Designing a minibinder against an M23 peptidase

A tryptophan in a surface loop is the most distinctive residue of this site, which also offers several arginines and a hydrophobic stretch of strand. The target is peptidase M23 from Methylobacteriaceae, possibly just one domain of it, and the binder is a helical protein of 89 residues. Nobody has measured binding here: every structure and effect comes from a model that predicts structures.

The target sequence: MESPAGSVRIARRFCAAALVLATQDAGAQAAPCPRRVPVEAPIARPFGIGLRPLSLTPVLHAGVVYVTRPGLTVRALGDGLVASCKAAGRRGSHLWITQRGGLRLRYGPLSTRLRPHAVVQAGAVLGTTLRTPLTLRGLRHGRWVDPLRAACGPVG

The starting binder: MDDEEEREEYFEIFLDIMEEVELQPTSAYEVINEHIKDFSKKEQLILVEMRIEELEDNIENNDKFNENQKKMLRIELKQFKKKEKELKQ

Co-folded model of the target and the binder:
């Protein structure tokens, strides 16, 4: 059995849910991912290359951070399957949701009642924000990707 | 503990540490060392190897970093590889 090394295999195991990705008819919901918003709040830190404070060394900001307050509704960016819900101590829970194309999205911290194997549709309520700002990450084929671009690929 | 289950647990810990790295004014090396210092040598090694893998991937496969930025990542990679060697002693 191949042992996972680094982020690639670990992320796949966290969110190893497969079947639900082929949930619904492609194209029937022509509602594009219009603004790709998991929460009604501004983005504090987008995905991309930035600089760390003072040292000014490069960093990949793999998580999109939102300016949230507690109690905002968090919604799924796309159809998927809940792969895991990991408690993070003081940070609440993080949900991993598997979508089509090998995309795994991590939402959190949030308060949620969703269980592993739950099927969600785009726009479905995932939970509510907590005191710590919401972060969204996307993982595809072992690499961090911009979750907002990846969750809503080309129309089709 | 199952090796896969152990790595899943440490992957979440790694992600929490990396959020702090992005906010702190000190070097990533210093921040990571401070956050893992109370873990066992085995646990520290797991987390250090996760950082090494991330750095190697960004250097090798992420064309959005320019050459000067990749040179800086290679400096950090050398620091963590030295730490990895020390932890394996």
């Amino acid at each position: 059995m191949e042992s996972p090394a680094g982020s690639v295999r670990i992320a796949r195991r966290f969110c190893a849910a497969a079947l639900v990705l082929a949930t619904q008819d492609a194209g029937a919901q022509a509602a594009p991912c219009p603004r790709r918003v998991p929460v009604e709040a501004p983005i504090a830190r987008p995905f991309g290359i930035g600089l760390r404070p003072l040292s000014l060394t490069p960093v990949l900001h793999a998580g999109v951070v939102y300016v949230t307050r507690p109690g905002l509704t968090v919604r799924a960016l796309g159809d998927g399957l809940v792969a895991s819900c990991k408690a993070a101590g003081r940070r609440g829970s993080h949900l991993w949701i598997t979508q089509r194309g090998g995309l795994r999205l991590r939402y959190g911290p949030l308060s949620t009642r969703l269980r592993p194997h739950a099927v969600v549709q785009a726009g479905a309520v995932l939970g509510t924000t907590l005191r710590t700002p919401l972060t969204l990450r996307g993982l595809r084929h072992g690499r961090w990707v911009d979750p907002l671009r990846a969750a809503c690929g080309p129309v089709g | 503990m199952d090796d896969e289950e152990e790595r899943e647990e440490y992957f979440e810990i790694f992600l929490d540490i990396m959020e702090e790295v992005e906010l702190q004014p000190t070097s990533a090396y210093e921040v990571i060392n401070e956050h893992i210092k109370d873990f066992s040598k085995k646990e520290q090694l797991i987390l250090v190897e996760m950082r090494i893998e991330e750095l190697e991937d960004n250097i090798e496969n992420n064309d959005k970093f320019n050459e000067n930025q990749k040179k800086m990542l290679r400096i950090e990679l050398k620091q963590f590889k030295k730490k990895e060697k020390e932890l394996k002693q």

That tryptophan is the target's Trp144. We compare each variant with the parent, the best design so far, and substitutions always refer to the binder.

We begin with E54Q in helix 3, where the glutamate only grazes the target's Trp144. The variant is a poorer predicted binder, and the model cannot place it reliably. So faint a contact does not explain the result. We keep the starting design.

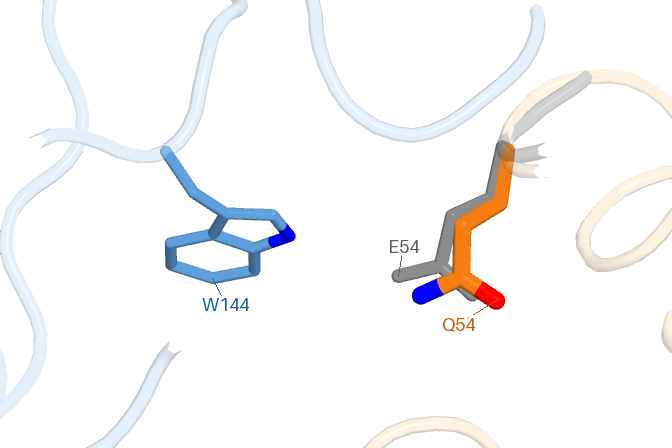
E54Q is overlaid on the parent's pose near target Trp144, with the old side chain gray, the new one orange and target residues blue. Dashes in these pictures mark polar contacts in a single prediction; only those that persist from model to model count as bonds in the text.

E19L, in helix 1, replaces a glutamate that forms salt bridges with the target's Arg45 and Arg137. This is predicted to destabilize the complex severely, and no trustworthy binding mode emerges. Leucine cannot pair with arginine, so the lost charge is the likely cause.

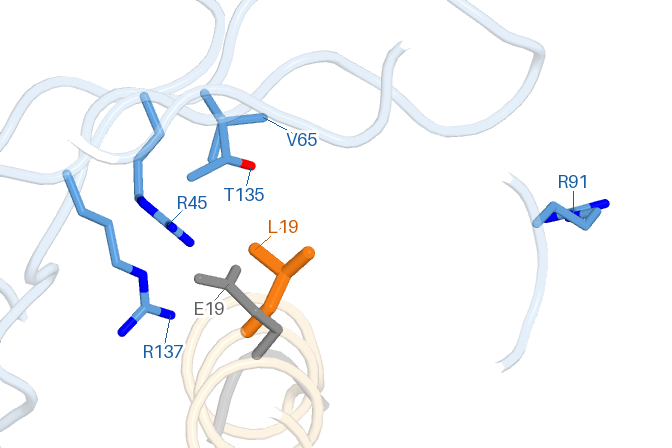
E19L is shown with target Arg45, Arg91 and Arg137.

On the same helix, E12Q changes a glutamate that lies against the target's Lys86, hydrogen bonds to Trp96 and makes a salt bridge with Arg106. The variant is expected to be a much weaker binder, its placement uncertain. Glutamine keeps the size and can still hydrogen bond, which suggests that the negative charge itself matters.

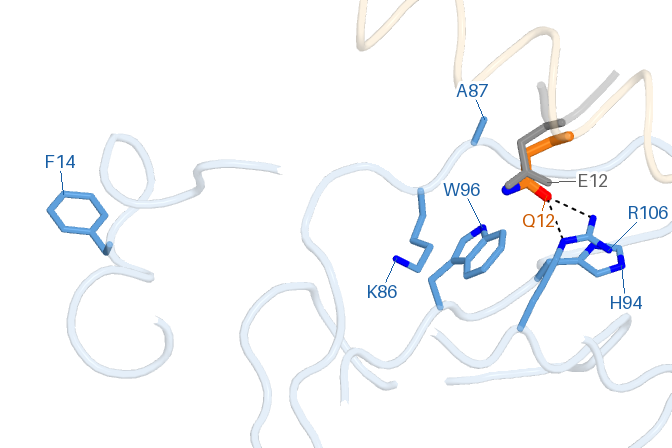
E12Q is shown with target Lys86, Trp96 and Arg106.

E9I and E12L come together in helix 1. Glu9 has no lasting contact, while Glu12 engages the target's Lys86, Trp96 and Arg106. The pair is predicted to be very damaging, and again the complex is poorly defined. We cannot separate their effects, though losing the charge at position 12 could be enough.

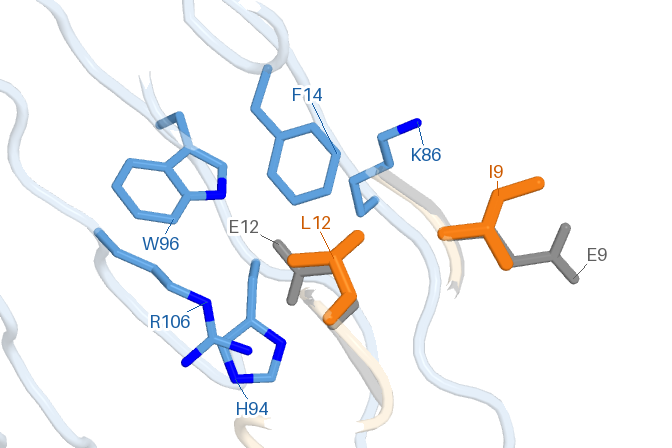
E12L and E9I are overlaid on the parent's pose near target Lys86, Trp96 and Arg106.

Q24A sits in the loop after helix 1, where the glutamine's backbone hydrogen bonds to the target's Arg52. It is predicted to stabilize the complex and becomes the parent. Alanine keeps that bond, and the binder shifts. Its Pro25 now meets the target's Pro53 and makes a backbone bond with Ser55, while its Thr26 trades a bond to Arg52 for contact with Leu54. A smaller side chain may let the loop settle more comfortably.

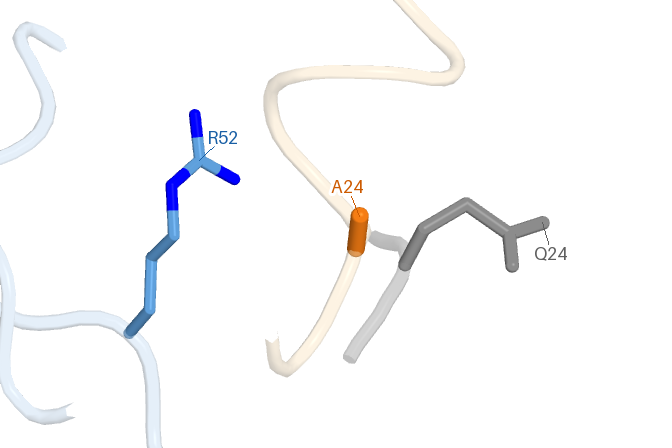
Q24A is shown beside target Arg52.

Next we combine N61I and F65Y. Asn61, in helix 3, brushes the target's Arg143, and Phe65, in the following loop, rests on Ile49 and Pro58. This variant is expected to be a weaker binder. In a shifted pose, the isoleucine meets the target's Val20, and the tyrosine retains Ile49 but not Pro58. The binder's Asp16 also loses a salt bridge to the target's Arg91. Either substitution could be responsible.

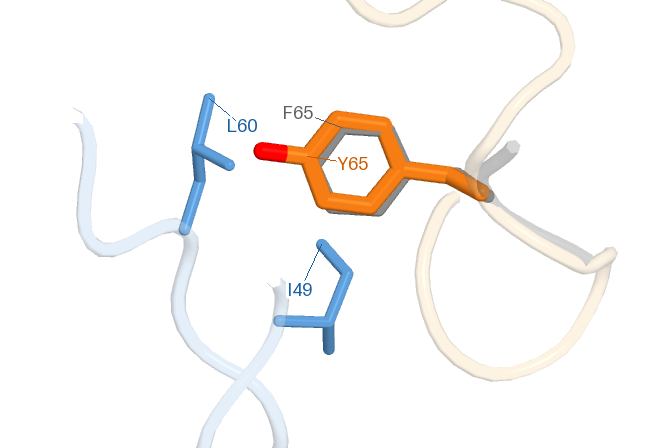
F65Y is shown with target Ile49 and Leu60, the parent overlaid on the new pose.

Another variant pairs F65Y with M18E in helix 1. Met18 just reaches the target's Arg137, and Phe65 leans on Ile49 and Pro58. Together they are expected to hurt, so neither is kept. Glu18 remains marginal, while Tyr65 holds both contacts and adds a hydrogen bond to the backbone of the target's Leu60. Perhaps a hydroxyl is costly to bury there, but the tyrosine is never tested alone.

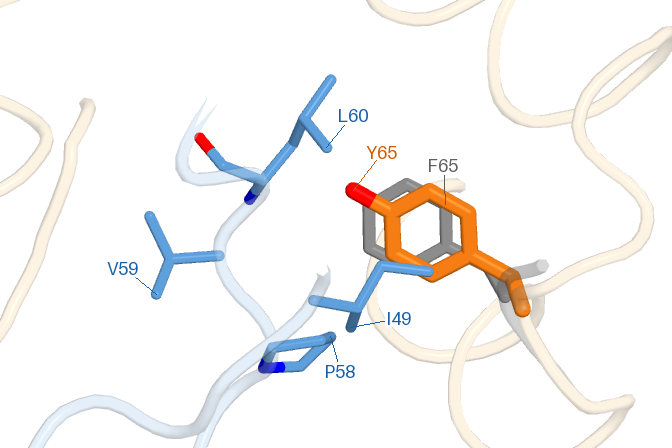
F65Y is shown with target Ile49, Pro58, Val59 and Leu60.

E19D and L23S both lie in helix 1. In this parent, Glu19 pairs with the target's Arg137, and Leu23 skims Arg45. The result is a better predicted binder, and we carry both forward. Aspartate keeps the salt bridge and serine stays peripheral. As the pose adjusts, the binder's Glu22 gains contact with the target's Ala62 and the backbone of Gly63, and its Asn61 makes a backbone bond to Arg143, although some other contacts go. The shorter side chains may allow a better fit while preserving the charge.

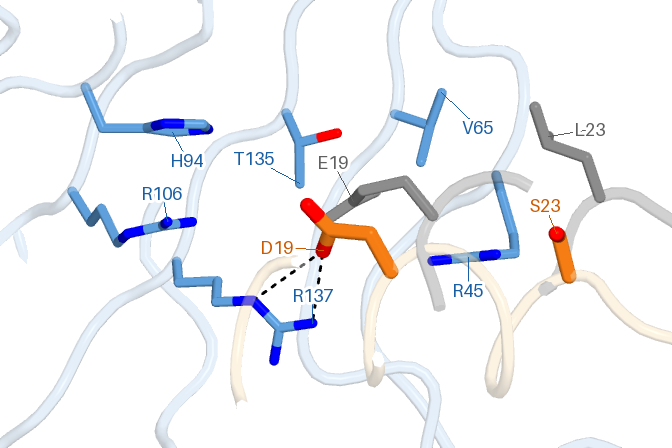
E19D and L23S are shown with target Arg45, Arg106 and Arg137.

With M18Y and D19W, we replace the methionine at the fringe of the target's Arg137 and the aspartate that pairs with it. The combination is predicted to destabilize the complex greatly. Tyr18 reaches the target's Ala62 and bonds to the Leu60 backbone, but Trp19 makes only glancing contacts, and the binder's Glu22 loses its hold on Ala62 and Gly63. As with leucine at 19, the missing salt bridge is a plausible cause, perhaps compounded by bulk.

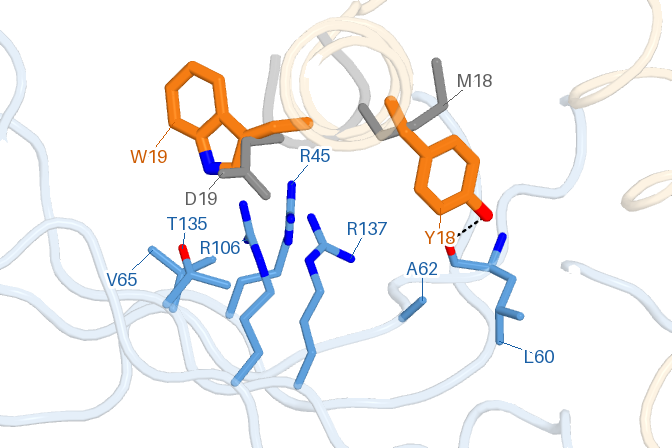
D19W and M18Y are shown with target Leu60, Ala62 and Arg137.

Now E54Q returns, alongside M72F in helix 4. Here Glu54 hydrogen bonds to the target's Trp144, and Met72 lies over Thr57 and Pro58. This variant is expected to be a stronger binder and takes over as parent. Gln54 rests against Trp144, and Phe72 covers the target's Ile49, Pro58 and Val59. The binder shifts, bringing its Phe11 to the target's Leu139 and its Asp57 to Trp144, while its Glu22 loses a salt bridge to Arg45. The ring probably suits the hydrophobic strand, but E54Q alone fared poorly in a different parent, so the credit stays with the pair.

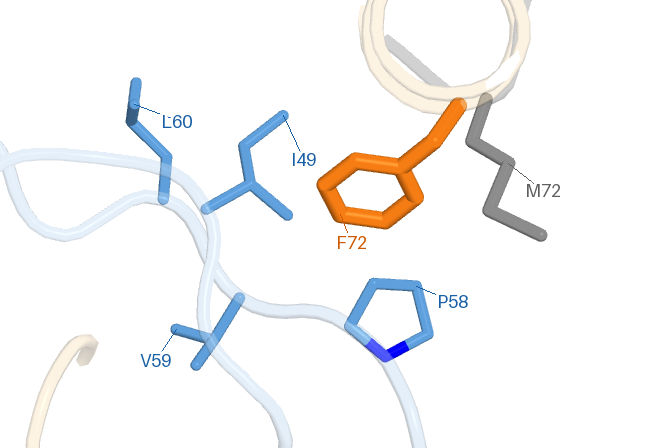
M72F is shown with target Ile49, Pro58 and Val59, the parent overlaid on the new pose.

E53N alters a helix 3 glutamate with no persistent target contact in this parent. It is predicted to be tolerated, with no real gain, and is not adopted. The asparagine finds no partner either, which probably explains the indifference.

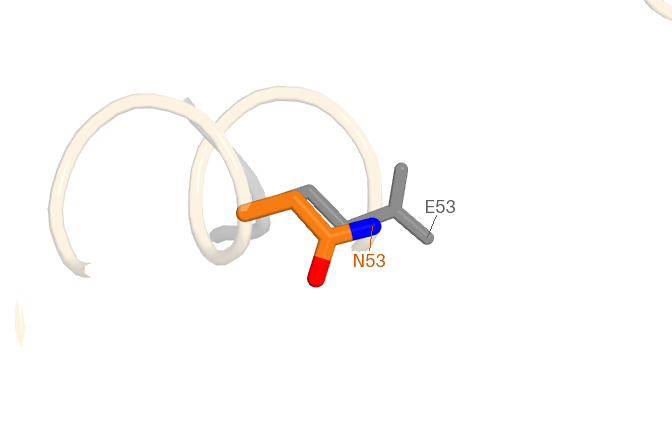
E53N is shown with no target residue near enough to draw.

D38N removes a loop charge that sits near a like charge, the target's Glu2. Predicted binding is essentially unchanged, so the parent stays. The pose moves and the asparagine makes no regular contact. Any repulsion here was presumably minor.

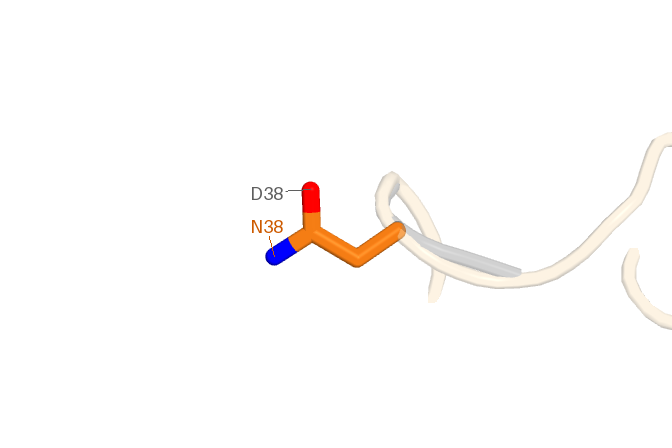
D38N is shown with the parent overlaid on the new pose and no target residue close enough to draw.

N58Q lengthens a helix 3 side chain that lightly touches the target's Phe47, Leu60 and Trp144. It is predicted to be advantageous, giving us a new parent. Glutamine hydrogen bonds to the backbone of Trp144, and its extra methylene probably supplies the reach. The accompanying shift costs the binder's Lys64 its contacts with the target's Phe47, and its Asp57 some packing against Trp144.

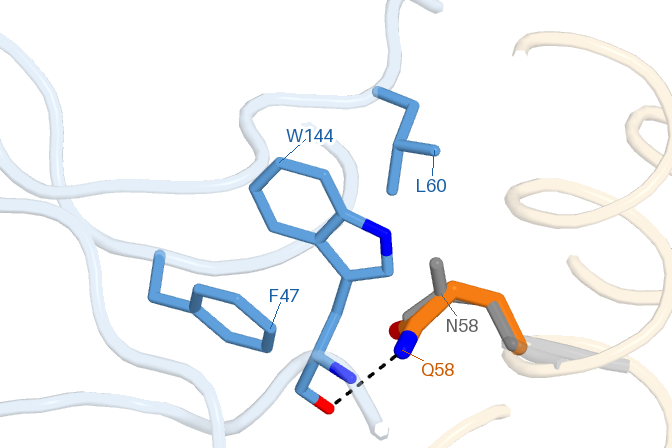
N58Q is shown with target Phe47, Leu60 and Trp144, the parent overlaid on the new pose.

Consider Q54D with F72M. Gln54 now nestles against the target's Leu60 and Trp144, and Phe72 spans Ile49, Pro58 and Val59. We get a poorer predicted binder. Aspartate hardly reaches Trp144, methionine falls back to Thr57 and Pro58, and the binder's Asp57 and Gln58 lose their bonds to the Trp144 backbone. New salt bridges elsewhere apparently cannot make up for loosening both patches.

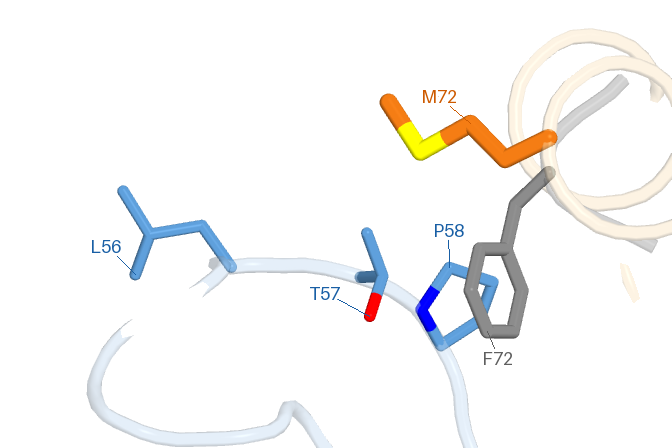
F72M is shown with target Leu56, Thr57 and Pro58, the parent overlaid on the new pose.

E49Y exchanges a helix 3 glutamate that has no stable contact with the target. It is expected to hurt, and we set it aside. The tyrosine finds no partner, and the binder even gains contacts elsewhere, so the interface offers no clear explanation.

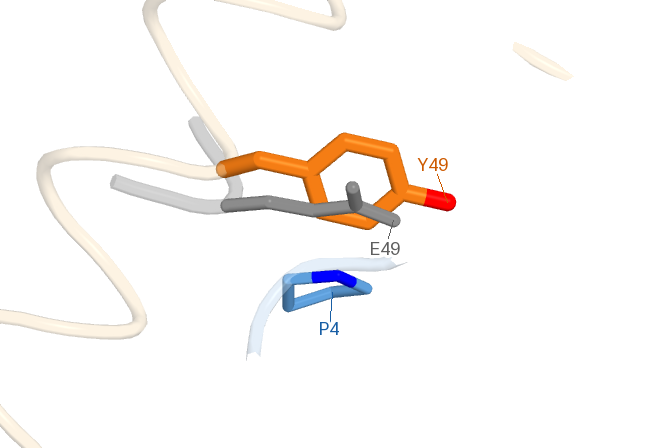
E49Y is shown near target Pro4.

Back in helix 1, E12V comes with V21D. Glu12 still engages the target's Lys86, Trp96 and Arg106, and the backbone of Val21 bonds to Arg52. The variant is expected to be a far weaker binder, and the model finds no dependable arrangement. This fits the other losses of charge at position 12, though Asp21 may contribute.

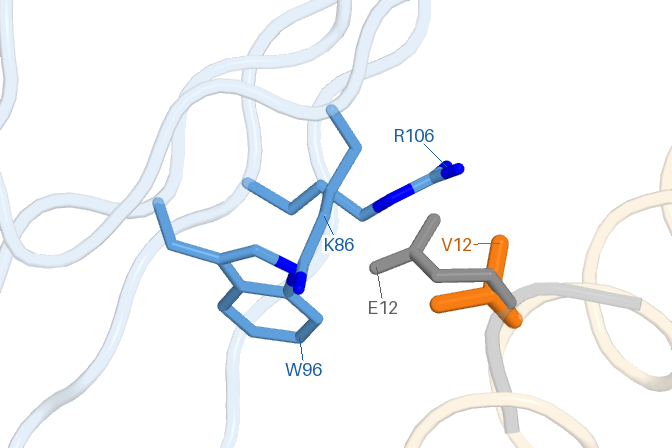
E12V is overlaid on the parent's pose near target Lys86, Trp96 and Arg106.

F11I and F72V exchange aromatic rings for branched side chains. Phe11, in helix 1, sits among the target's Trp96, Leu139 and Trp144, while Phe72 covers Ile49, Pro58 and Val59. Together they are predicted to be highly damaging. Ile11 retains only Trp96 and Val72 only Pro58, and the binder shifts. The smaller residues probably leave both surfaces underfilled, though we cannot apportion the loss.

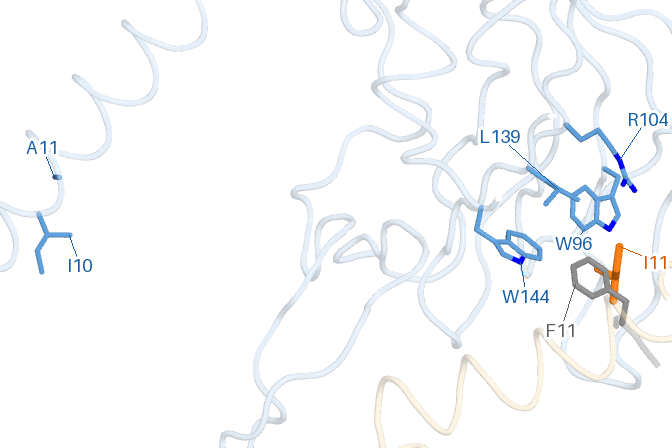
F11I is shown with target Trp96, Leu139 and Trp144.

F65I and F72Y replace the rings lying against the target's Gly48 and Ile49, and against Ile49, Pro58 and Val59, respectively. This pair is predicted to destabilize the complex and is not kept. Ile65 holds only Ile49. Tyr72 touches Pro58 and bonds to its backbone but gives up Ile49 and Val59, and the binder's Leu73 leaves the target's Leu60. The new hydrogen bond seems poor compensation for the lost hydrophobic cover.

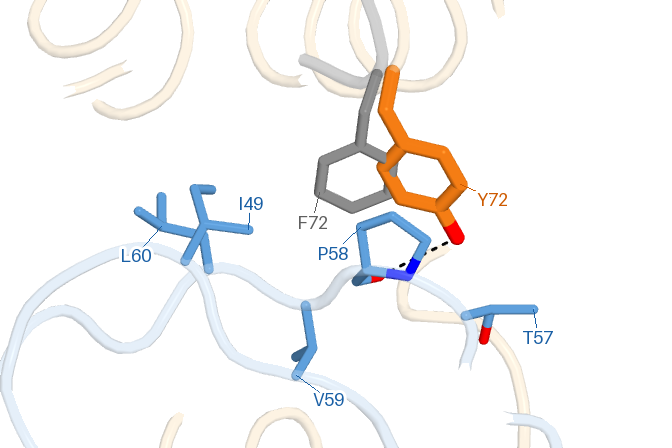
F72Y is shown with target Ile49, Pro58, Val59 and Leu60.

The best design overall carries E19D, L23S, Q24A, E54Q, N58Q and M72F. It is a far better predicted binder than the start, and its interface is modelled with confidence.

Its sequence: MDDEEEREEYFEIFLDIMDEVESAPTSAYEVINEHIKDFSKKEQLILVEMRIEQLEDQIENNDKFNENQKKFLRIELKQFKKKEKELKQ

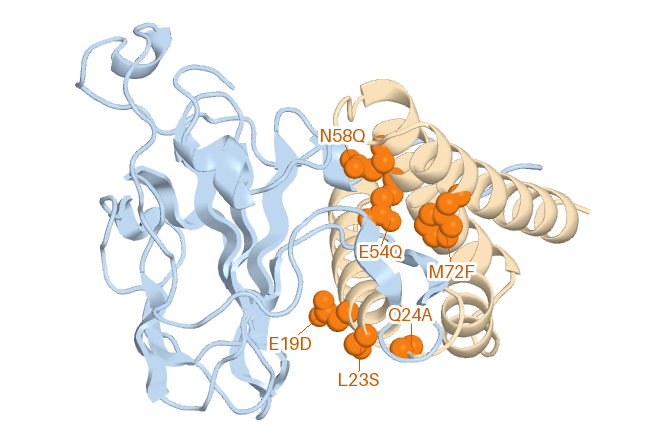
The final complex shows the target in pale blue, the binder in pale orange and the changed side chains as orange spheres.

So what does this target want? The predictions favor acids facing its arginines: glutamate at binder position 12, for the target's Arg106 and Trp96, and an acid at 19 for Arg137, with aspartate in the best design. They favor phenylalanine at 11, among the target's Trp96, Leu139 and Trp144, and at 65 and 72, over the patch from Ile49 to Val59, although this evidence comes from paired substitutions.

Around the target's Trp144, they favor glutamine at binder position 58 to reach the backbone, and glutamine at 54 in company with Phe72. Alanine suits position 24, where the binder meets the target's Arg52 through its backbone. The predictions argue against removing the charge at 12 or 19, shrinking the aromatic residues, or trading hydrophobic cover for a tyrosine's hydrogen bond.